Designing a minibinder for a Nocardia DUF222 protein

An arginine stands at the end of a helix in the target, a DUF222 domain-containing protein from Nocardia jejuensis, placing a positive charge beside a patch of nonpolar side chains. All structures and binding outcomes here are computed, and none comes from an experiment.

Target sequence: MSTTAGAALAAAVDALLCTTLSELPEASIVEMMREIETSERRLAVMWNRLIVQVEERSMPQHAGVRSAVRFLEDTLRISHIEAFSRFKAAQQLGTWHEVSGRELPPLLPHTAKAQEAGEISRDHARMIGKIYTRLPHGVSPELKAEAEQLMAEHSR

Starting binder: MDEELKAFAKMSLEEQEKELEPLLKKFRELIHGPASDDDDDDDEDDIEEQVLIMRMWIKFKQRQ

Here is the predicted structure of the unmutated complex.
Amino acid sequence: MSTTAGAALAAAVDALLCTTLSELPEASIVEMMREIETSERRLAVMWNRLIVQVEERSMPQHAGVRSAVRFLEDTLRISHIEAFSRFKAAQQLGTWHEVSGRELPPLLPHTAKAQEAGEISRDHARMIGKIYTRLPHGVSPELKAEAEQLMAEHSR
Amino acid sequence: MDEELKAFAKMSLEEQEKELEPLLKKFRELIHGPASDDDDDDDEDDIEEQVLIMRMWIKFKQRQ
């Protein structure tokens, strides 16, 4: 899974980069844009899962940094804003685990499923998460889940 | 709880259902709509209407 899957992804990207775009019909350009966008949306799920591993395994502490956000900044050489954004997404959309090792469903399960299918953008997921946290606390968990499902449906 | 939410809560179920149709269309437009991007858009400041629409939807669902 690890090195083999990463190598396959790199090979697919190499193939895209070798494509001579000027020879393609306009319809093929649009199709490629859609395919790339869908794939990017689906890859966000892997970022959520990887960040769960970073946090649950205390990887920042092992690397001598204070937080997962700082760990992401240092390891990936990305901005604080981007690292924070990815961490917040993992908090709401990641698959976390109990002490027993049992998987916990994502806080936003319908949004996470739409993201895995490539049906919503990172911005859609961020917006849903912001709205969700401002829903009244007195609403039943079941109804909040229905609201989240509705928001994911309208984001497609 | 805003005056819009209170007014919605006073509607009959039939009135609420009719009112929700355009509200959900507006919700979709808001979540998909491009913010003006000639400056940093304040999505945090602009989600109040989306939250209001979802609160109205929740009130409707609680009566069913």

The binder has 64 residues, so every higher residue number below belongs to the target. Each set of edits is made on the working design, the best binder so far.

Is the starting binder improved by Phe27 to Trp, Ile31 to Val, His32 to Ser and Trp57 to Tyr? Phe27 meets Ile131, Met151 and His154, Ile31 meets Met127, His32 hydrogen-bonds to His124, and Trp57 covers Leu143 and Leu150.

Prediction: It appears not; binding worsens. The binder sits differently, with Tyr57 bonding to the Arg134 backbone and the other three losing steady contact. Together, the edits probably unseat the binder's second helix.

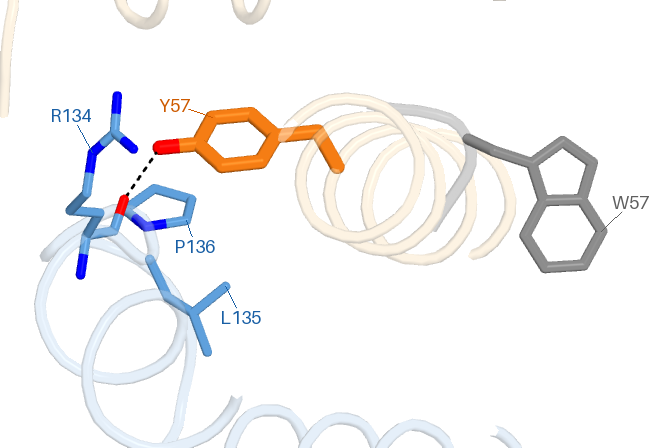
Trp57 to Tyr with the binders superimposed, the old side chain gray, the new orange, and target Arg134, Leu135 and Pro136 blue. Here and below, any dashes link polar atoms that lie close in one sampled model; some don't hold up in repeat predictions, and the text doesn't count them.

Would Leu24 to Gln, Ile31 to Leu, Met54 to Phe and Arg55 to Tyr hurt binding? Leu24 grazes Leu150, Ile31 meets Met127, Met54 lies against Ala147, Leu150 and Met151, and Arg55 rests on Pro136.

Prediction: Yes, badly. No reliable binding arrangement emerges. One possibility is that a rigid ring cannot fit where flexible Met54 does.

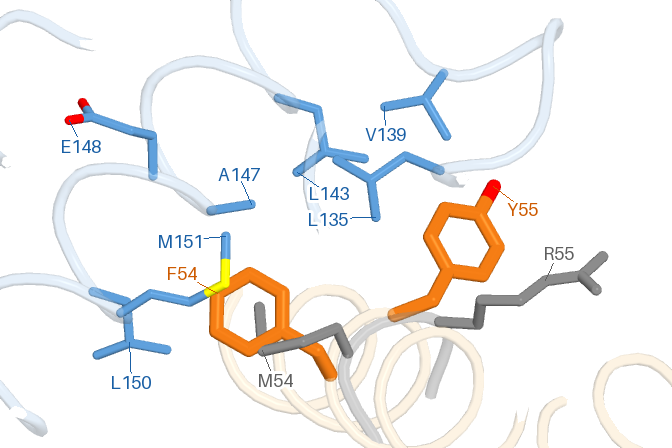
Met54 to Phe and Arg55 to Tyr, with target Leu135, Ala147 and Met151.

True or false: Arg28 to Phe, Glu44 to Asp, Trp57 to Asn and Ile58 to Leu would beat the working design. Arg28 bonds to the His154 and Arg156 backbone, Glu44 brushes Arg134, and Trp57 and Ile58 share Leu143.

Prediction: False, it would fall far behind. The binder cannot be placed with confidence, plausibly because phenylalanine lacks arginine's hydrogen-bond donors and asparagine lacks tryptophan's broad face.

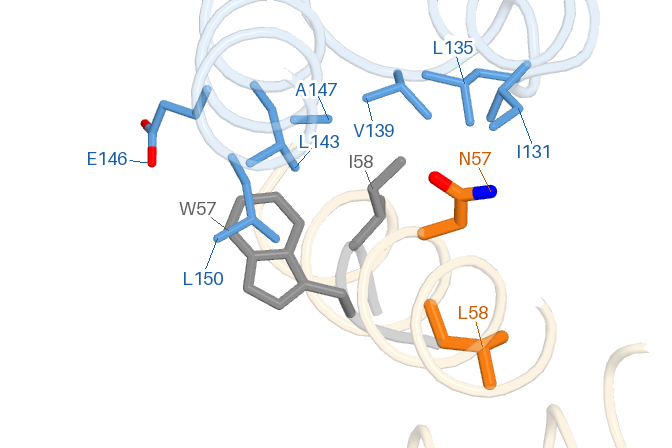
Trp57 to Asn and Ile58 to Leu, superimposed, with target Val139, Leu143 and Leu150.

Do Ile31 to Ala, Asp43 to Ser, Glu44 to Ala and Val51 to Pro improve the binder? Ile31 meets Met127, the acids skim Lys130 and Arg134, and Val51 presses on Ile131 and Arg134.

Prediction: Apparently not; binding is far worse. No dependable complex appears. Proline, lacking a backbone hydrogen-bond donor, may disrupt the binder's third helix.

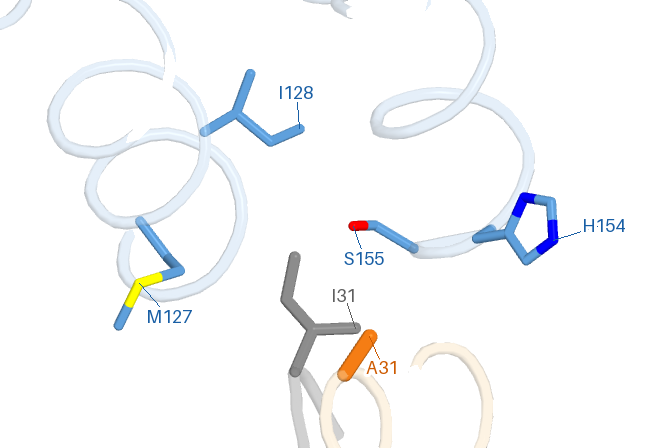
Ile31 to Ala, with target Met127, Ile128 and Ser155.

Would Glu44 to Gln, Ile47 to Leu, Gln50 to Asn and Val51 to Thr weaken binding? Glu44 brushes Arg134, Ile47 contacts Met127, Lys130 and Arg134, and Gln50 and Val51 meet Ile131.

Prediction: Yes, greatly. Gln44 loses steady contact and Thr51 loosens, while Leu47 adds Ile131 and Asn50 keeps it. These modest shifts do not explain so large a loss.

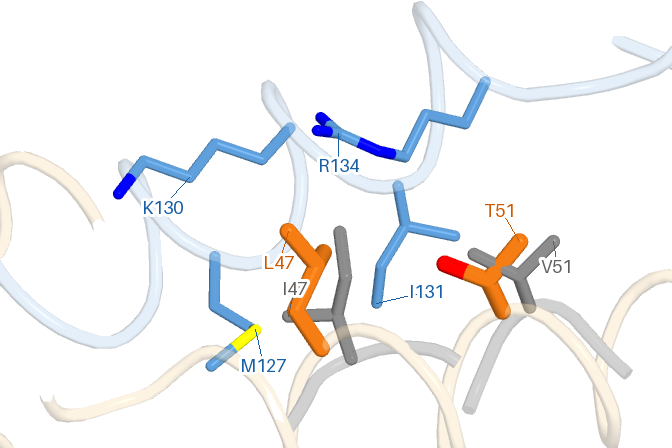
Ile47 to Leu and Val51 to Thr, with target Met127, Ile131 and Arg134.

True or false: Ile47 to Gln, Gln50 to Phe, Met54 to Trp and Trp57 to Ile would outperform the working design. The original residues line one helix face, touching Met127, Ile131, Met151 and Leu143 respectively.

Prediction: False, it would do far worse. Its placement is uncertain. Added bulk at positions 50 and 54 may keep the helix from lying flat.

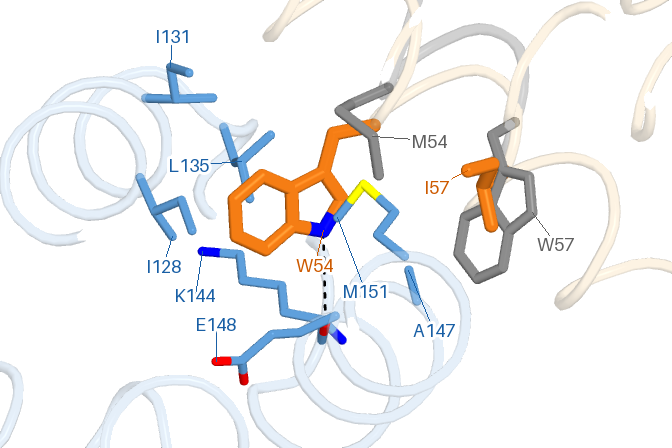
Met54 to Trp and Trp57 to Ile, with target Ile131, Ala147 and Met151.

Is the binder better with Leu24 to Met, Asp43 to Arg, Ile58 to Leu and Lys61 to Tyr? Leu24 grazes Leu150 and His154, Asp43 skims Lys130, and Ile58 and Lys61 share Leu143.

Prediction: It appears not; binding declines. Met24 packs closer, Leu58 keeps its partners, Tyr61 adds Glu146, and Arg43 pairs with Asp123. However, Arg43 also nears positive Arg126 and Ile47 loses Lys130, which may outweigh those gains.

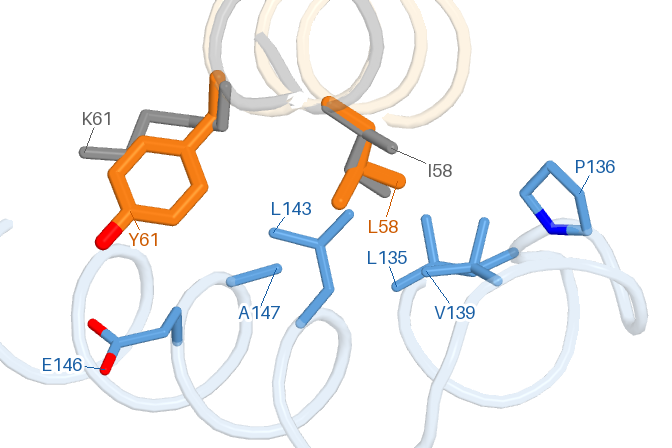
Ile58 to Leu and Lys61 to Tyr, with target Val139, Leu143 and Glu146.

Would Phe27 to Trp, Asp43 to Ile, Val51 to Ala and Arg55 to Tyr harm binding? Phe27 and Val51 both contact Ile131, Asp43 skims Lys130, and Arg55 rests on Pro136.

Prediction: Yes, severely. No trustworthy arrangement is found. A larger ring at 27 and a smaller side chain at 51 could spoil the fit around Ile131.

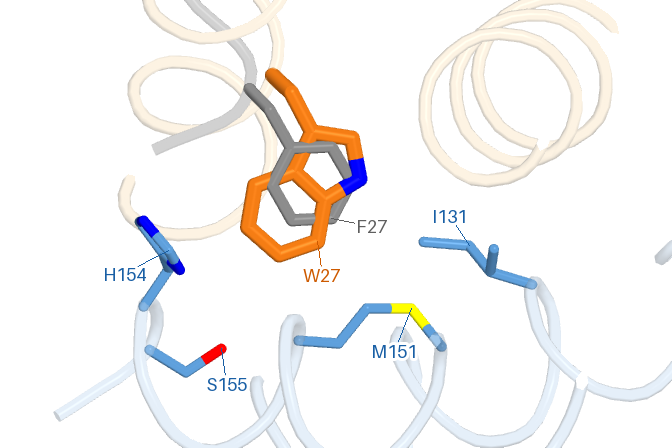
Phe27 to Trp, with target Ile131, Met151 and His154.

True or false: Phe27 to Ile, Ile31 to Gln, His32 to Thr and Ile58 to Val would bind better. The first three touch Met151, Met127 and His124 respectively, while Ile58 meets Leu135, Val139 and Leu143.

Prediction: False, binding would be much poorer. Ile27 loses steady contact, Gln31 and Thr32 only graze the target, and Val58 loses Leu135. Arg55 gains a bond to the target backbone but Arg28 loses its own, suggesting that the second helix loosens.

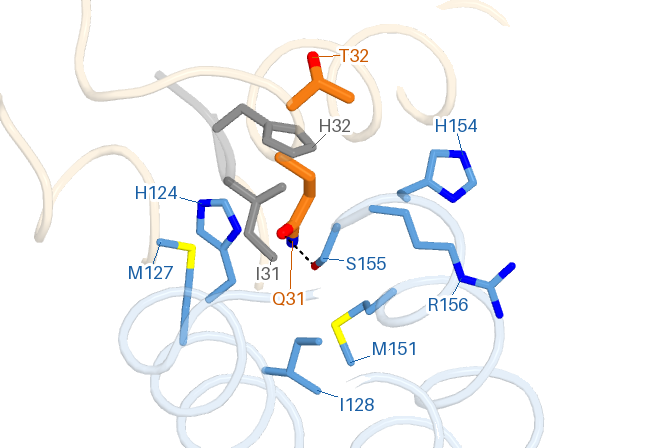
Ile31 to Gln and His32 to Thr, with target His124, Met127 and His154.

Is the binder improved by Ile47 to Leu, Val51 to Thr, Met54 to Ile and Arg63 to Ala? Ile47 and Val51 lie against Arg134, Met54 meets Ala147, Leu150 and Met151, and Arg63 has no steady partner.

Prediction: It appears so, and this becomes the working design. Leu47 and Ile54 both reach Ile131, Ile58 adds Ala147, and Thr51 touches only lightly. Better nonpolar packing may be responsible. Leu47 and Thr51 also occur in a much poorer design above, so the accompanying edits evidently matter.

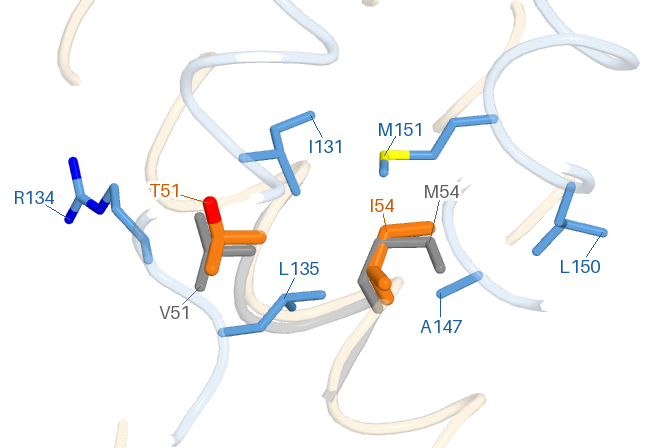
Met54 to Ile and Val51 to Thr, with target Ile131, Arg134 and Met151.

Would Leu24 to Ile, Leu47 to Ile, Arg55 to Gln and Ile58 to Leu hurt? Leu24 grazes His154, Leu47 reaches Ile131, Arg55 rests on Pro136, and Ile58 nestles by Val139.

Prediction: Yes, binding should weaken. Ile47 gives up Ile131, Gln55 loosens, and Trp57 and Lys61 lose Leu143, although Leu58 keeps its partners. The lost packing probably outweighs a new salt bridge from Asp43 to Arg126.

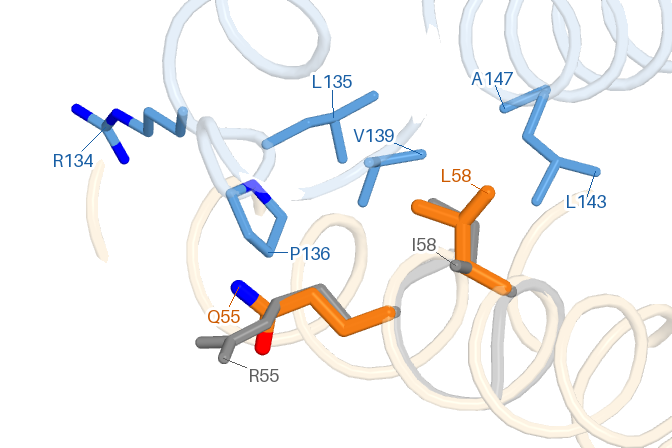
Ile58 to Leu and Arg55 to Gln, with target Pro136, Val139 and Leu143.

True or false: Pro34 to Val, Ala35 to Ser, Glu49 to Ala and Gln50 to Ser would surpass the working design. Only Gln50 has a steady partner, Ile131.

Prediction: True, and all four edits are carried forward. Ser50 still meets Ile131, and Ile31 gains His124. The altered binder loop may let the second helix settle, though no edit can be credited alone.

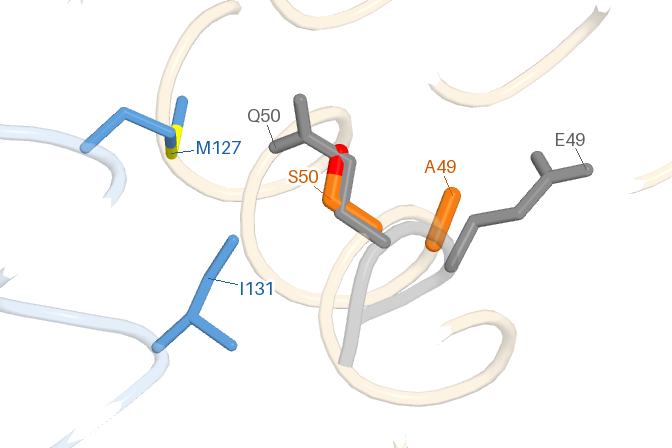
Gln50 to Ser and Glu49 to Ala, with target Met127 and Ile131.

Do Phe27 to Asn, Val34 to Thr, Asp46 to Leu and Trp57 to His make a better binder? Phe27 covers Ile131 and Met151, Trp57 covers Leu143 and Leu150, Asp46 brushes Met127, and Val34 lacks steady contact.

Prediction: It seems not; binding drops sharply. No convincing complex forms, probably because smaller polar groups replace two broad rings on nonpolar surface.

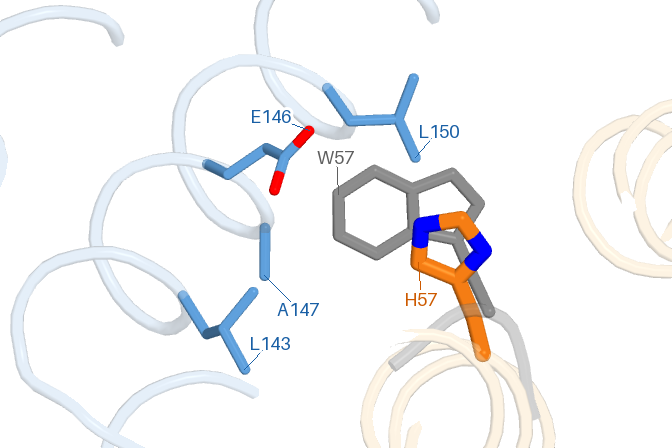
Trp57 to His, with target Leu143, Glu146, Ala147 and Leu150.

Would Phe27 to Asp, Asp37 to Gln, Asp38 to Gly and Glu44 to Trp impair binding? Phe27 covers Ile131 and Met151, the loop aspartates lack steady partners, and Glu44 now forms a salt bridge with Arg134.

Prediction: Yes, heavily. The binder finds no reliable position. Burying a charge at 27 is likely costly, and tryptophan cannot keep the salt bridge.

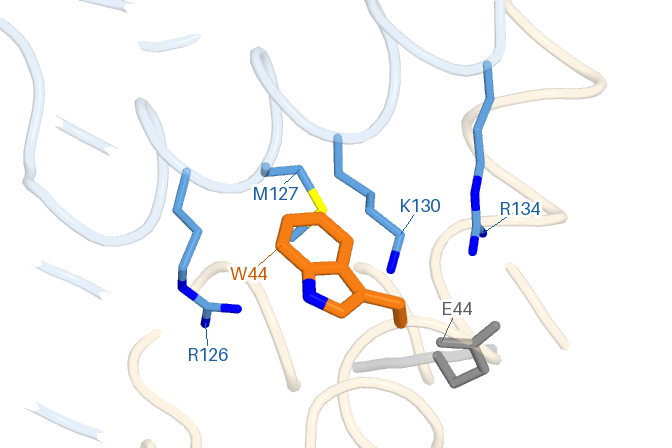
Glu44 to Trp, with target Arg126, Lys130 and Arg134.

True or false: Gly33 to Ser, Asp46 to Leu, Arg55 to Asn and Lys59 to Ala would outdo the working design. Asp46 brushes Met127, Arg55 rests on Pro136, and the others make no lasting contact.

Prediction: False, the two would roughly tie, so the working design stays. Asn55 loosens and His32 loses its bonds to His124 and His154, perhaps offset by Leu24 settling against Leu150 and His154.

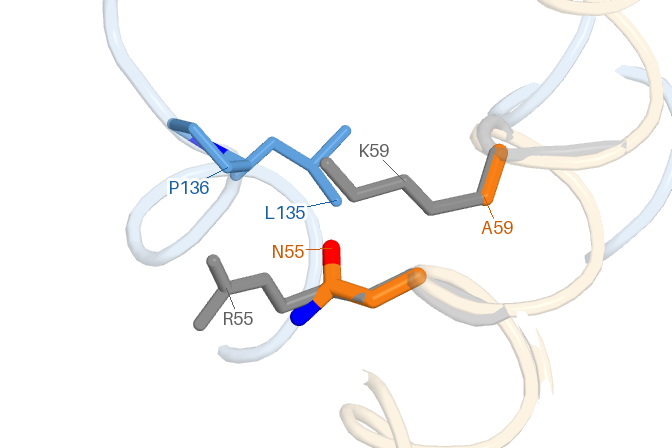
Arg55 to Asn and Lys59 to Ala, with target Leu135 and Pro136.

Is binding improved by Arg28 to Glu, Asp38 to Ser, Arg55 to Met and Lys61 to Leu? Arg28 bonds to the His154 and Arg156 backbone, Arg55 meets Pro136, Lys61 meets Leu143, and Asp38 has no steady partner.

Prediction: It appears not; it worsens. Met55 and Leu61 keep their partners, but Trp57 and Ile58 lose Leu143. Glu28 bonds to His154 alone, and its inability to donate hydrogen bonds as arginine does may contribute.

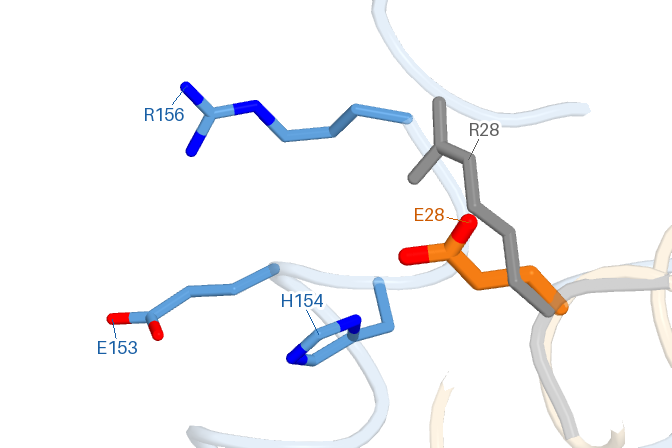
Arg28 to Glu, with target Glu153, His154 and Arg156.

Would His32 to Phe, Glu44 to Ile, Leu47 to Tyr and Arg55 to Gln hurt binding? His32 bonds to His124, His154 and Ser155, Glu44 pairs with Arg134, Leu47 reaches Ile131, and Arg55 meets Pro136.

Prediction: Yes, by a wide margin. Phe32 merely leans on His124, Ile44 disengages, and neither Tyr47 nor Ser50 holds Ile131. Glu48 takes over the Arg134 salt bridge, but apparently cannot offset these losses.

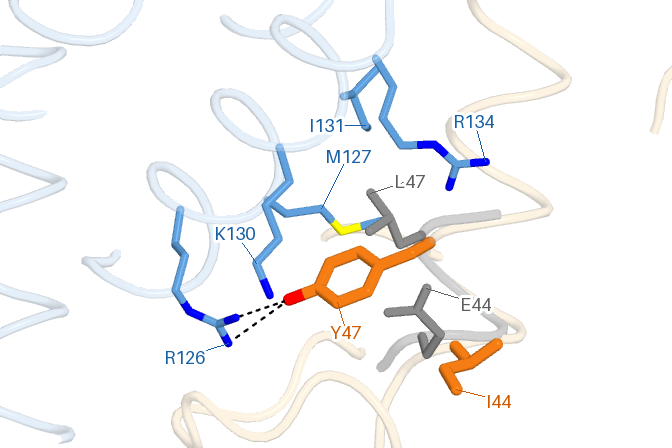
Leu47 to Tyr and Glu44 to Ile, with target Met127, Lys130 and Arg134.

True or false: Pro22 to Val, Ser35 to Gly, Asp43 to Asn and Lys59 to Ala would beat the working design. Asp43 grazes Arg126, and the rest lack steady contacts.

Prediction: False, they would be about level, and the edits are not kept. None of the new residues steadily touches the target. His32 again loses its bonds to His124 and His154, possibly balanced by Leu24 closing on His154.

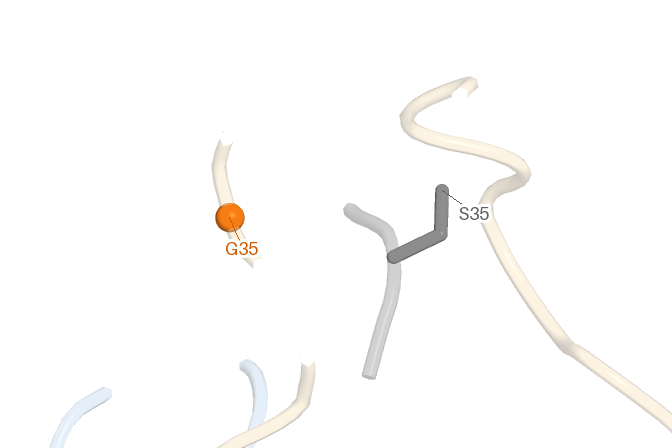
Ser35 to Gly, superimposed, with no target residue near enough to draw.

The best design overall, predicted to bind better than the start and with a confidently modelled interface, carries Val34, Ser35, Leu47, Ala49, Ser50, Thr51, Ile54 and Ala63.

Final binder: MDEELKAFAKMSLEEQEKELEPLLKKFRELIHGVSSDDDDDDDEDDLEASTLIIRMWIKFKQAQ

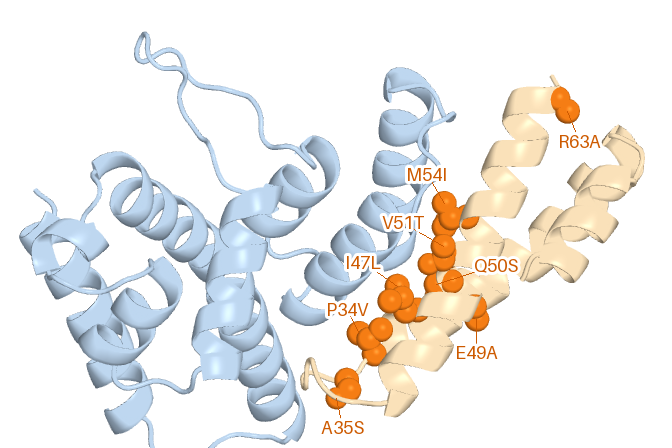
The final complex, target pale blue and binder pale orange, with side chains that differ from the start as orange spheres.

The predictions favor a closely fitted nonpolar core, though grouped edits leave each position's role an inference. Binder Phe27, Leu47 and Ile54 surround target Ile131, Ile31 covers Met127, and the broad Trp57 and branched Ile58 cover Leu143 and Ala147. Around that core, they favor hydrogen-bond donors at 28 and 32 facing the target backbone from His154 to Arg156, and glutamate at 44 opposite Arg134. Small polar residues are accepted at 50 and 51. Designs fare worse when they include replacements for Phe27, Ile31, Trp57 or Ile58, aromatic rings at 47 or 54, an acid at 28, or proline at 51.